A binder for this site on a DUF2605 domain-containing protein from Cyanophyceae faces two kinds of chemistry. The target's helices expose greasy aliphatic and aromatic side chains, which favor burial, beside charged ones that need water or a polar partner. The binding effects described here are model predictions, and experiments might show something different.

Target sequence: MNNSAFPDAEVLKNIFEPLLEDFEYWFGRSLVLLEEEELDFMTDIQKHDLITRVKDTLQAVQTVKMMYKLSGEQVGIEVQALMPWHNLMMECQSVGMRFRQSQAS

Starting design, an 85-residue helical minibinder: MEEFVKRLLEKLAELAESGEDDPDSFRWVWFLLTTAVLYLLEELKDDDDEEVPPEALRRFRRVIKNIDSYEDIIDAVKEILEELQ

Folding the sequences together gives this model.
Amino acid sequence: MNNSAFPDAEVLKNIFEPLLEDFEYWFGRSLVLLEEEELDFMTDIQKHDLITRVKDTLQAVQTVKMMYKLSGEQVGIEVQALMPWHNLMMECQSVGMRFRQSQAS
Amino acid sequence: MEEFVKRLLEKLAELAESGEDDPDSFRWVWFLLTTAVLYLLEELKDDDDEEVPPEALRRFRRVIKNIDSYEDIIDAVKEILEELQ
């Protein structure tokens, strides 16, 4: 069988690594917003649920980053695993937009 | 997967057309483009060796490498969507 069981190193370094950094950055900013600002358009239950999901997902992102670095940049993940991360990020982006609109008045 | 990428690219084009000149707005649109490219590259991988065909890698890397503006992103989206036809 082949010796390249992991994703192409150039893809990982040029695309996947920056993508992980961006997920971490945007989820981190989302948590700050969710935990530190008053979001009068969300119930406490909605806010708690979103915070929990973001914290869990951020931990998963950070775990993948760590595995990537520890493996000598040889670890990849299934793209299917990124879809839930992306969908959550779009949800957080929507909350951020509503918050900014509420501040513009 | 292909339908998800098309929706992502359409959203990306909308954001780029109305894009604001602040660094975070551009970083967000760049993030969406890199996500779309990653999804496409994954679809091209052979399950046995998990390698992307070299010419596809060069093509998409070239598209991403030349992006310095929202107009470059719009052009990249058009190129990628044409390839998905």

Each variant is built on and compared with the incumbent, the best design so far. Replacements are always in the binder.

## Variant 1: R27A, V37T, Y39L

Arg27 forms a salt bridge with target Asp22, Val37 grazes target Ile15, and Tyr39 rests on target Val79, Leu82 and Met83. With all three replaced, predicted affinity falls. No reliable pose emerges, but losing the salt bridge is a plausible cost.

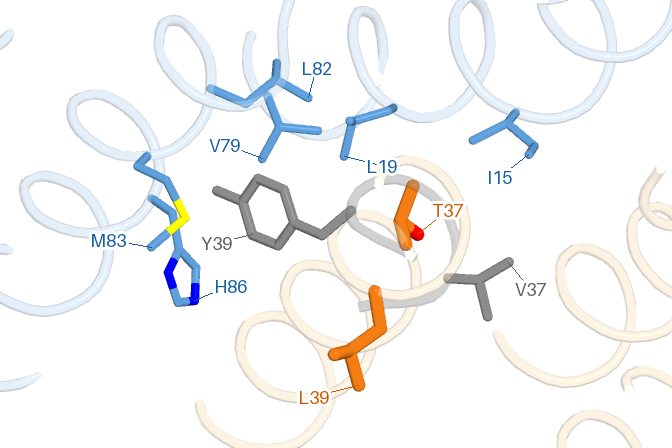
Y39L and V37T near target Ile15, Val79, Leu82 and Met83, with old side chains gray, new ones orange and target residues blue. Each close-up shows one of several predicted models, with close polar atoms joined by dashes; the description keeps to bonds found in a majority of the models.

## Variant 2: L41Q, E42R, I64L

Leu41, Glu42 and Ile64 touch target Val11, Val79 and Ile15, respectively. This variant is expected to be a weaker binder. Its placement is uncertain, so contacts cannot explain why.

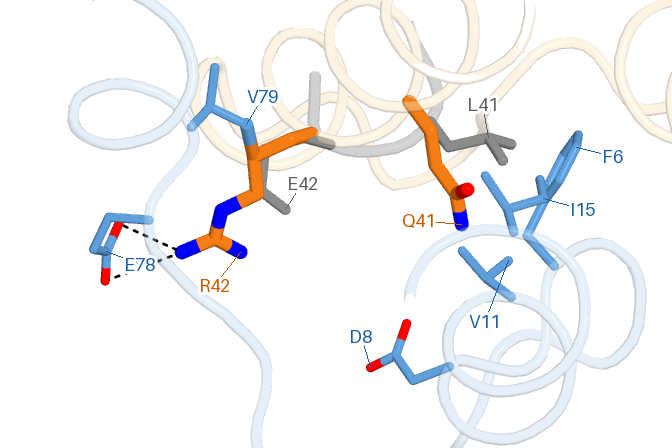
E42R and L41Q near target Val11 and Val79.

## Variant 3: D24S, R27H, F31M

Asp24 and Arg27 pair with target Arg29 and Asp22, while Phe31 nestles among target Leu19, Phe23, Trp26 and Met89. Predicted affinity falls, with no dependable pose. Giving up two charges and an aromatic ring probably removes too much.

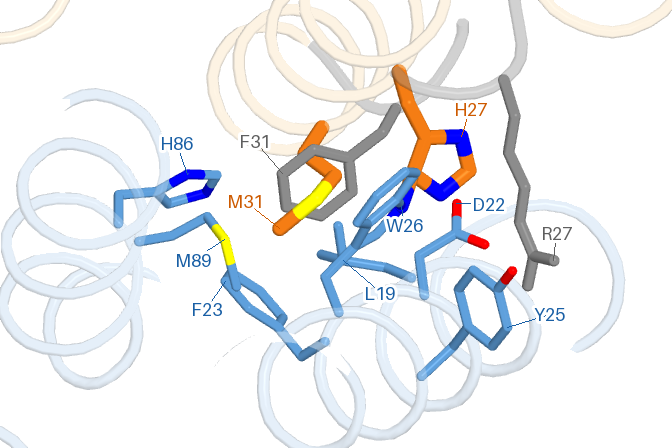
F31M and R27H near target Asp22, Phe23 and Trp26.

## Variant 4: D24L, V37F, E50L

Besides its salt bridge, Asp24 hydrogen-bonds to target Tyr25; Val37 and Glu50 only brush the target. The result is a weaker predicted binder of uncertain geometry. Leucine can make neither of Asp24's polar bonds, which may contribute.

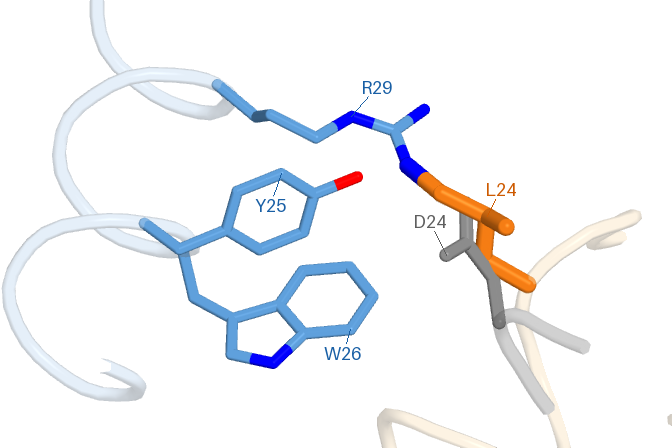
D24L beside target Tyr25, Trp26 and Arg29.

## Variant 5: R27K

Arg27 lies against target Tyr25 and Trp26 while pairing with Asp22. With lysine there, predicted affinity falls and the pose becomes unreliable. Charge alone seems insufficient: arginine's flat guanidinium group may suit both the carboxylate and the neighboring rings.

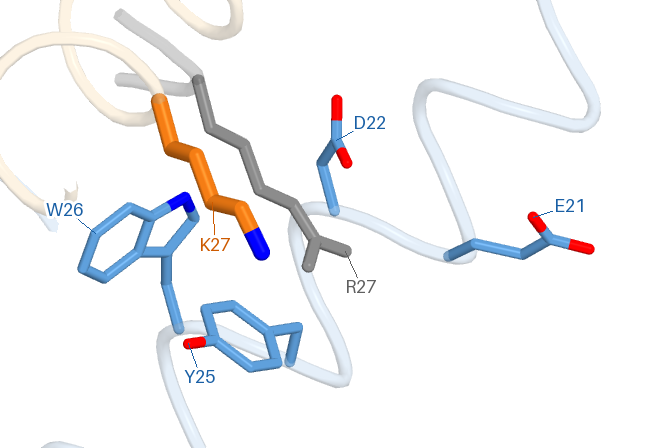
R27K beside target Asp22, Tyr25 and Trp26.

## Variant 6: R27N, L57E

Arg27, the partner of target Asp22, changes along with Leu57, which touches target Val11. Weaker binding is expected. New contacts are unresolved, but asparagine lacks arginine's reach and charge, and glutamate probably suits valine poorly.

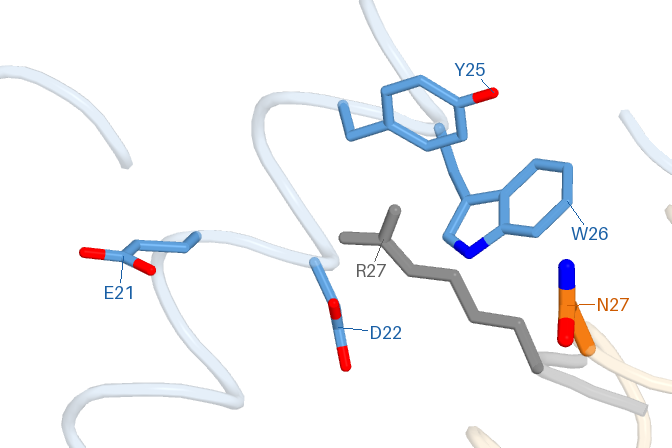
R27N near target Asp22, Tyr25 and Trp26.

## Variant 7: S18L, L38V

Ser18 has no lasting target contact, while Leu38 meets target Ile15, Leu19 and Leu82. Predicted affinity rises, and both replacements enter the incumbent. Val38 keeps only Leu19 of those partners, and Leu18 stays off the interface, so the contacts leave the gain unexplained.

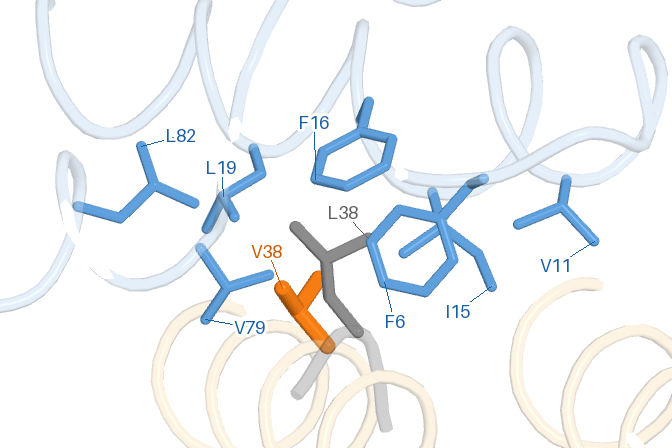
L38V among target Ile15, Leu19 and Leu82.

## Variant 8: F4Y, F31A, L41A

Phe4 leans on target Met83 and His86, Phe31 sits by target Phe23 and Trp26, and Leu41 now meets target Phe6. Predicted affinity falls sharply, leaving no trustworthy pose. The cavity expected from Ala31 is one suspect.

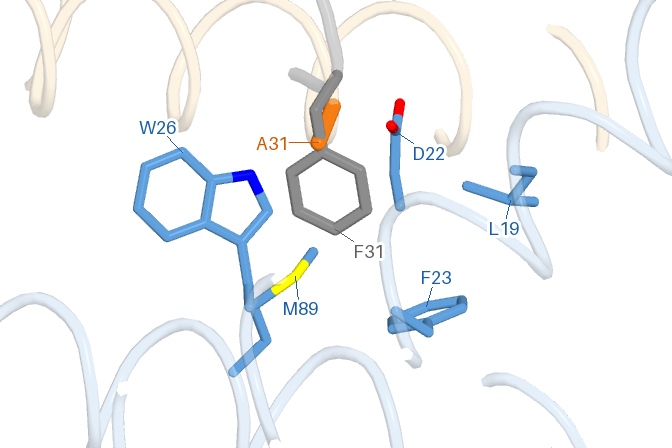
F31A among target Leu19, Phe23, Trp26 and Met89.

## Variant 9: V29L, L57K

Val29 makes no consistent target contact, and Leu57 just reaches target Val11. The pair of replacements gives a weaker predicted binder. Without a settled pose, the cause remains open.

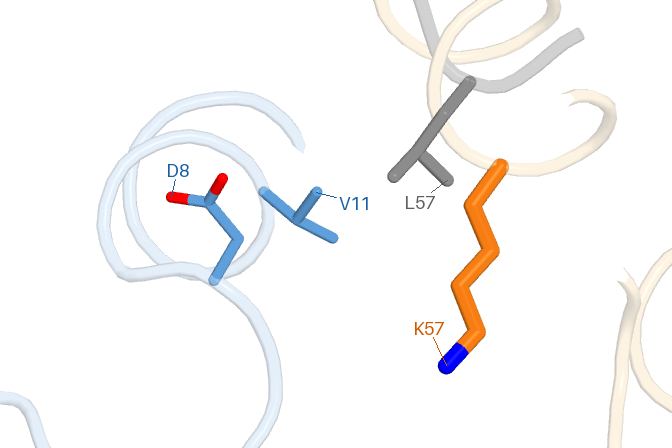
L57K near target Asp8 and Val11.

## Variant 10: R27E, F31L, V37L

Arg27 and Phe31 both contact target Asp22 and Trp26, and Val37 rests on target Ile15. This variant is expected to bind far more weakly. It cannot be placed reliably, though repulsion between Glu27 and target Asp22 could contribute.

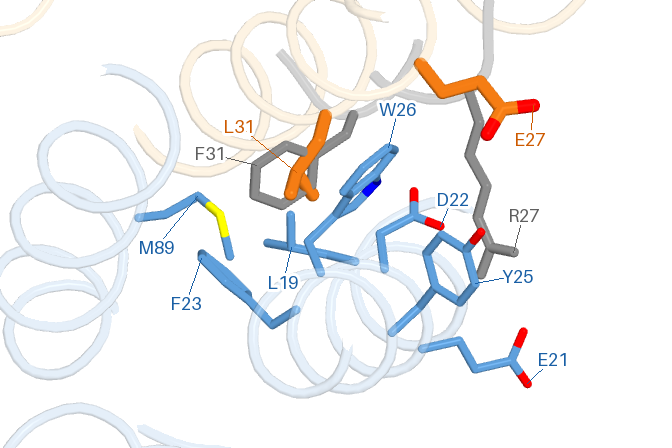
F31L and R27E near target Leu19, Asp22 and Trp26.

## Variant 11: F31Y, Y39L, R61I

Phe31 occupies the hollow by target Phe23, Tyr39 covers target Val79 and Met83, and Arg61 pairs with target Asp8. Predicted affinity rises, and all three replacements carry forward.

Tyr31 keeps most of the old packing, loses target Trp26 and hydrogen-bonds to target His86. Ile61 lies on target Glu10 and Val11. These gains may outweigh Leu39's faint touch on target Val79 and binder Leu8's loosened contact with His86.

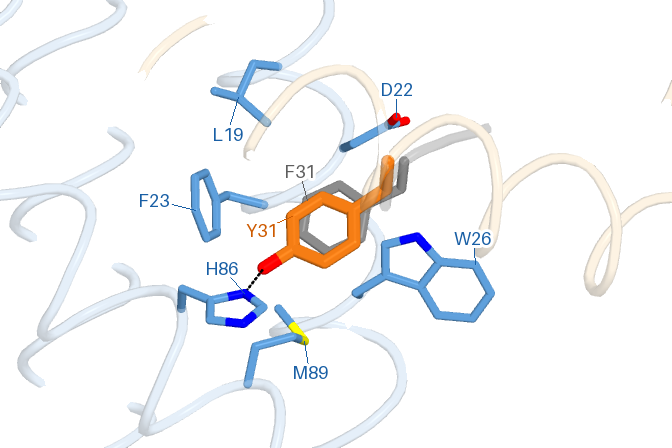
F31Y among target Leu19, Phe23, His86 and Met89.

## Variant 12: L8I, R27K, L39V

Leu8 and Leu39 skim target His86 and Val79, while Arg27 holds target Asp22. A steep fall in predicted affinity follows, with no clear pose. R27K is unfavorable alone in variant 5, so it probably shares responsibility.

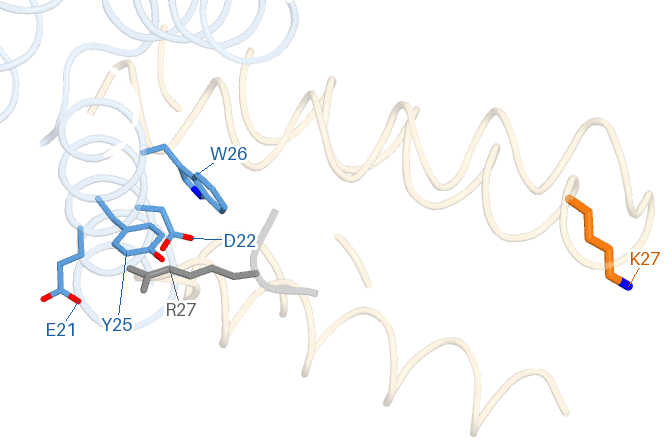
R27K near target Asp22, Tyr25 and Trp26, with the variant laid onto the incumbent's pose.

## Variant 13: D24S, V38P, V52S

Asp24 bonds to target Tyr25 and Arg29, Val38 touches target Phe16, Leu19 and Leu82, and loop residue Val52 meets target Phe6. A much weaker binder is expected, its orientation unresolved. Proline may distort the binder's second helix, compounding the lost salt bridge.

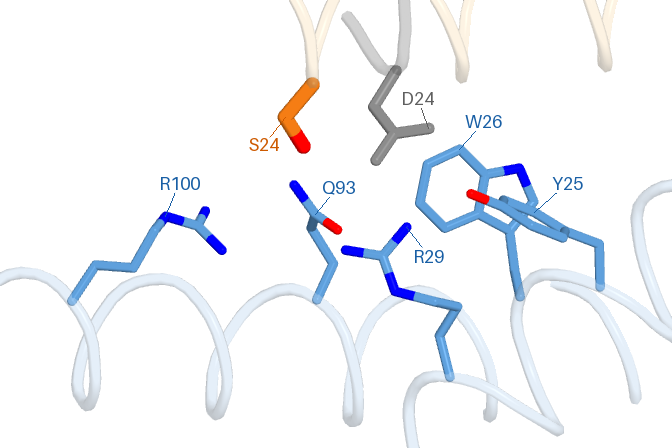
D24S near target Tyr25, Trp26 and Arg29, with the variant superimposed on the incumbent's pose.

## Variant 14: T34R, L39F, R58V

Thr34 sits on target Ile15 and Leu19, Leu39 grazes target Val79, and Arg58 has no regular target partner. Predicted affinity rises, making this the incumbent.

Arg34 runs along target Pro18 and Leu19 and adds a salt bridge to Asp22. Phe39 spreads over target Val79, Leu82 and Met83, while Val58 stays clear. Both the charge pairing and the fuller nonpolar cover could help, though neither is tested alone.

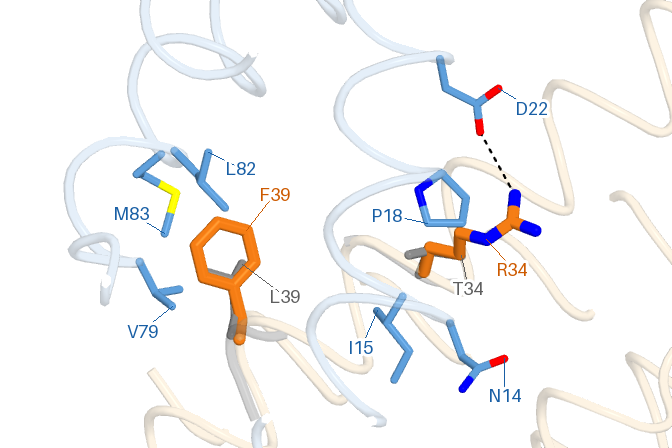
T34R and L39F near target Pro18, Asp22, Val79, Leu82 and Met83.

## Variant 15: F39R, V58H, K65Y

Phe39 covers the target's Val79 patch, Val58 is off the interface, and Lys65 pairs with target Glu10. Predicted affinity falls a long way. The pose shifts, with Arg39 merely brushing target Met83 and Tyr65 target Asn14. Putting charge on a greasy patch while removing a salt bridge is the likely problem.

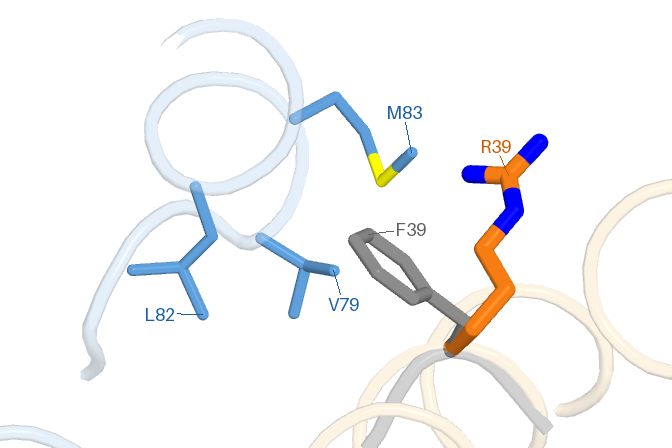
F39R beside target Val79, Leu82 and Met83.

## Variant 16: I61T

Ile61 contacts target Glu10 and Val11. With threonine, predicted affinity is essentially unchanged, and the incumbent stays. Thr61 hardly reaches Val11, and binder Lys65 loses target Asn14, suggesting that this packing contributes little.

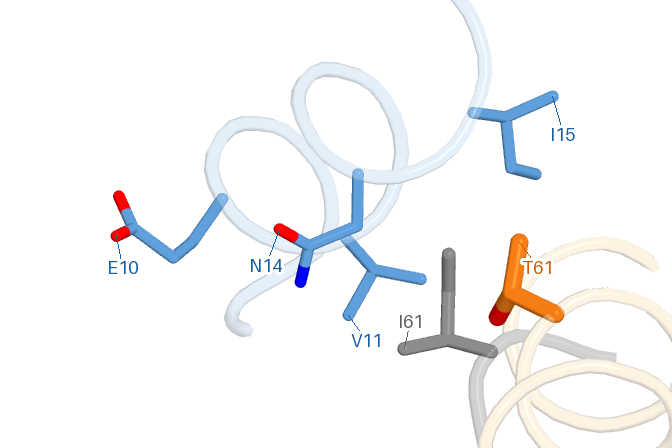
I61T near target Glu10, Val11 and Asn14.

## Variant 17: V38L

Val38 now rests only on target Leu82. Restoring the original leucine is expected to make a stronger binder, and it is kept. Leu38 reaches target Ile15, Leu19 and Val79, probably filling the space between helices better. The gain in variant 7 may therefore reflect S18L, or different surroundings at position 38.

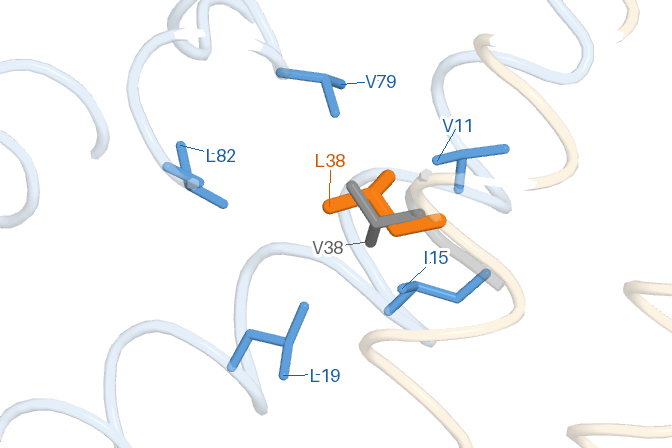
V38L among target Ile15, Leu19, Val79 and Leu82.

## Variant 18: L8V, W28F, P53Y

Leu8 touches target His86, Trp28 lies against target Trp26, Met89, Met90 and Gln93, and loop residue Pro53 lacks a stable target contact. Predicted affinity falls sharply.

Val8 and Phe28 keep the same partners, and Tyr53 grazes target Pro7. Despite some new contacts elsewhere, binder Arg34 and Leu38 lose target Leu19, and binder Thr35 loses His86. The replacements may loosen the central packing indirectly.

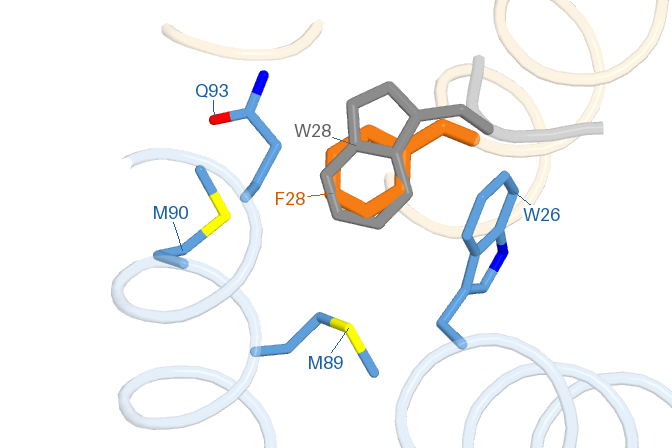
W28F among target Trp26, Met89, Met90 and Gln93.

## What the target favors

The best design is variant 17, whose predicted affinity is far above the start's. Its net replacements are S18L, F31Y, T34R, Y39F, R58V and R61I.

Final sequence: MEEFVKRLLEKLAELAELGEDDPDSFRWVWYLLRTAVLFLLEELKDDDDEEVPPEALVRFIRVIKNIDSYEDIIDAVKEILEELQ

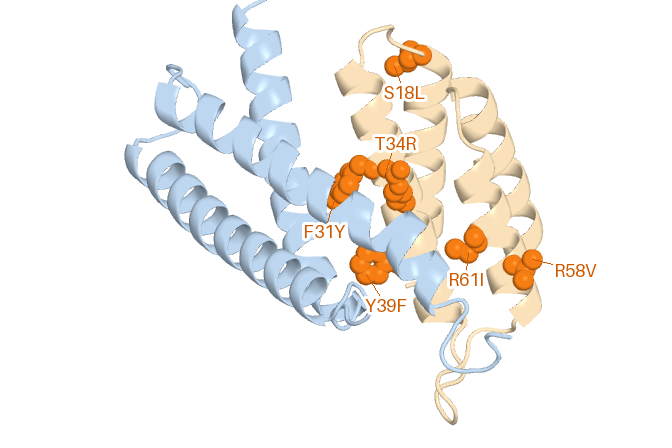
The final complex, with the target pale blue, the binder pale orange and side chains that differ from the start as orange spheres.

The predictions favor an interface carried by the binder's second helix. Its nonpolar core has Trp28 against target Trp26 and Met89, Tyr31 bonding to target His86, Leu38 reaching target Ile15 and Leu19, and Phe39 covering target Val79, Leu82 and Met83. Matched charges flank that core: Asp24 faces target Arg29, Arg27 and Arg34 share target Asp22, and Lys65 on the third helix meets target Glu10.

Single replacements support arginine at 27 and leucine at 38, and show that 61 tolerates threonine; the other preferences are inferred from grouped changes. The predictions argue against replacing Arg27, even with lysine, and more tentatively against removing the acid at 24, shrinking the side chains at 28 or 31, putting proline at 38, or placing a positive charge at 39.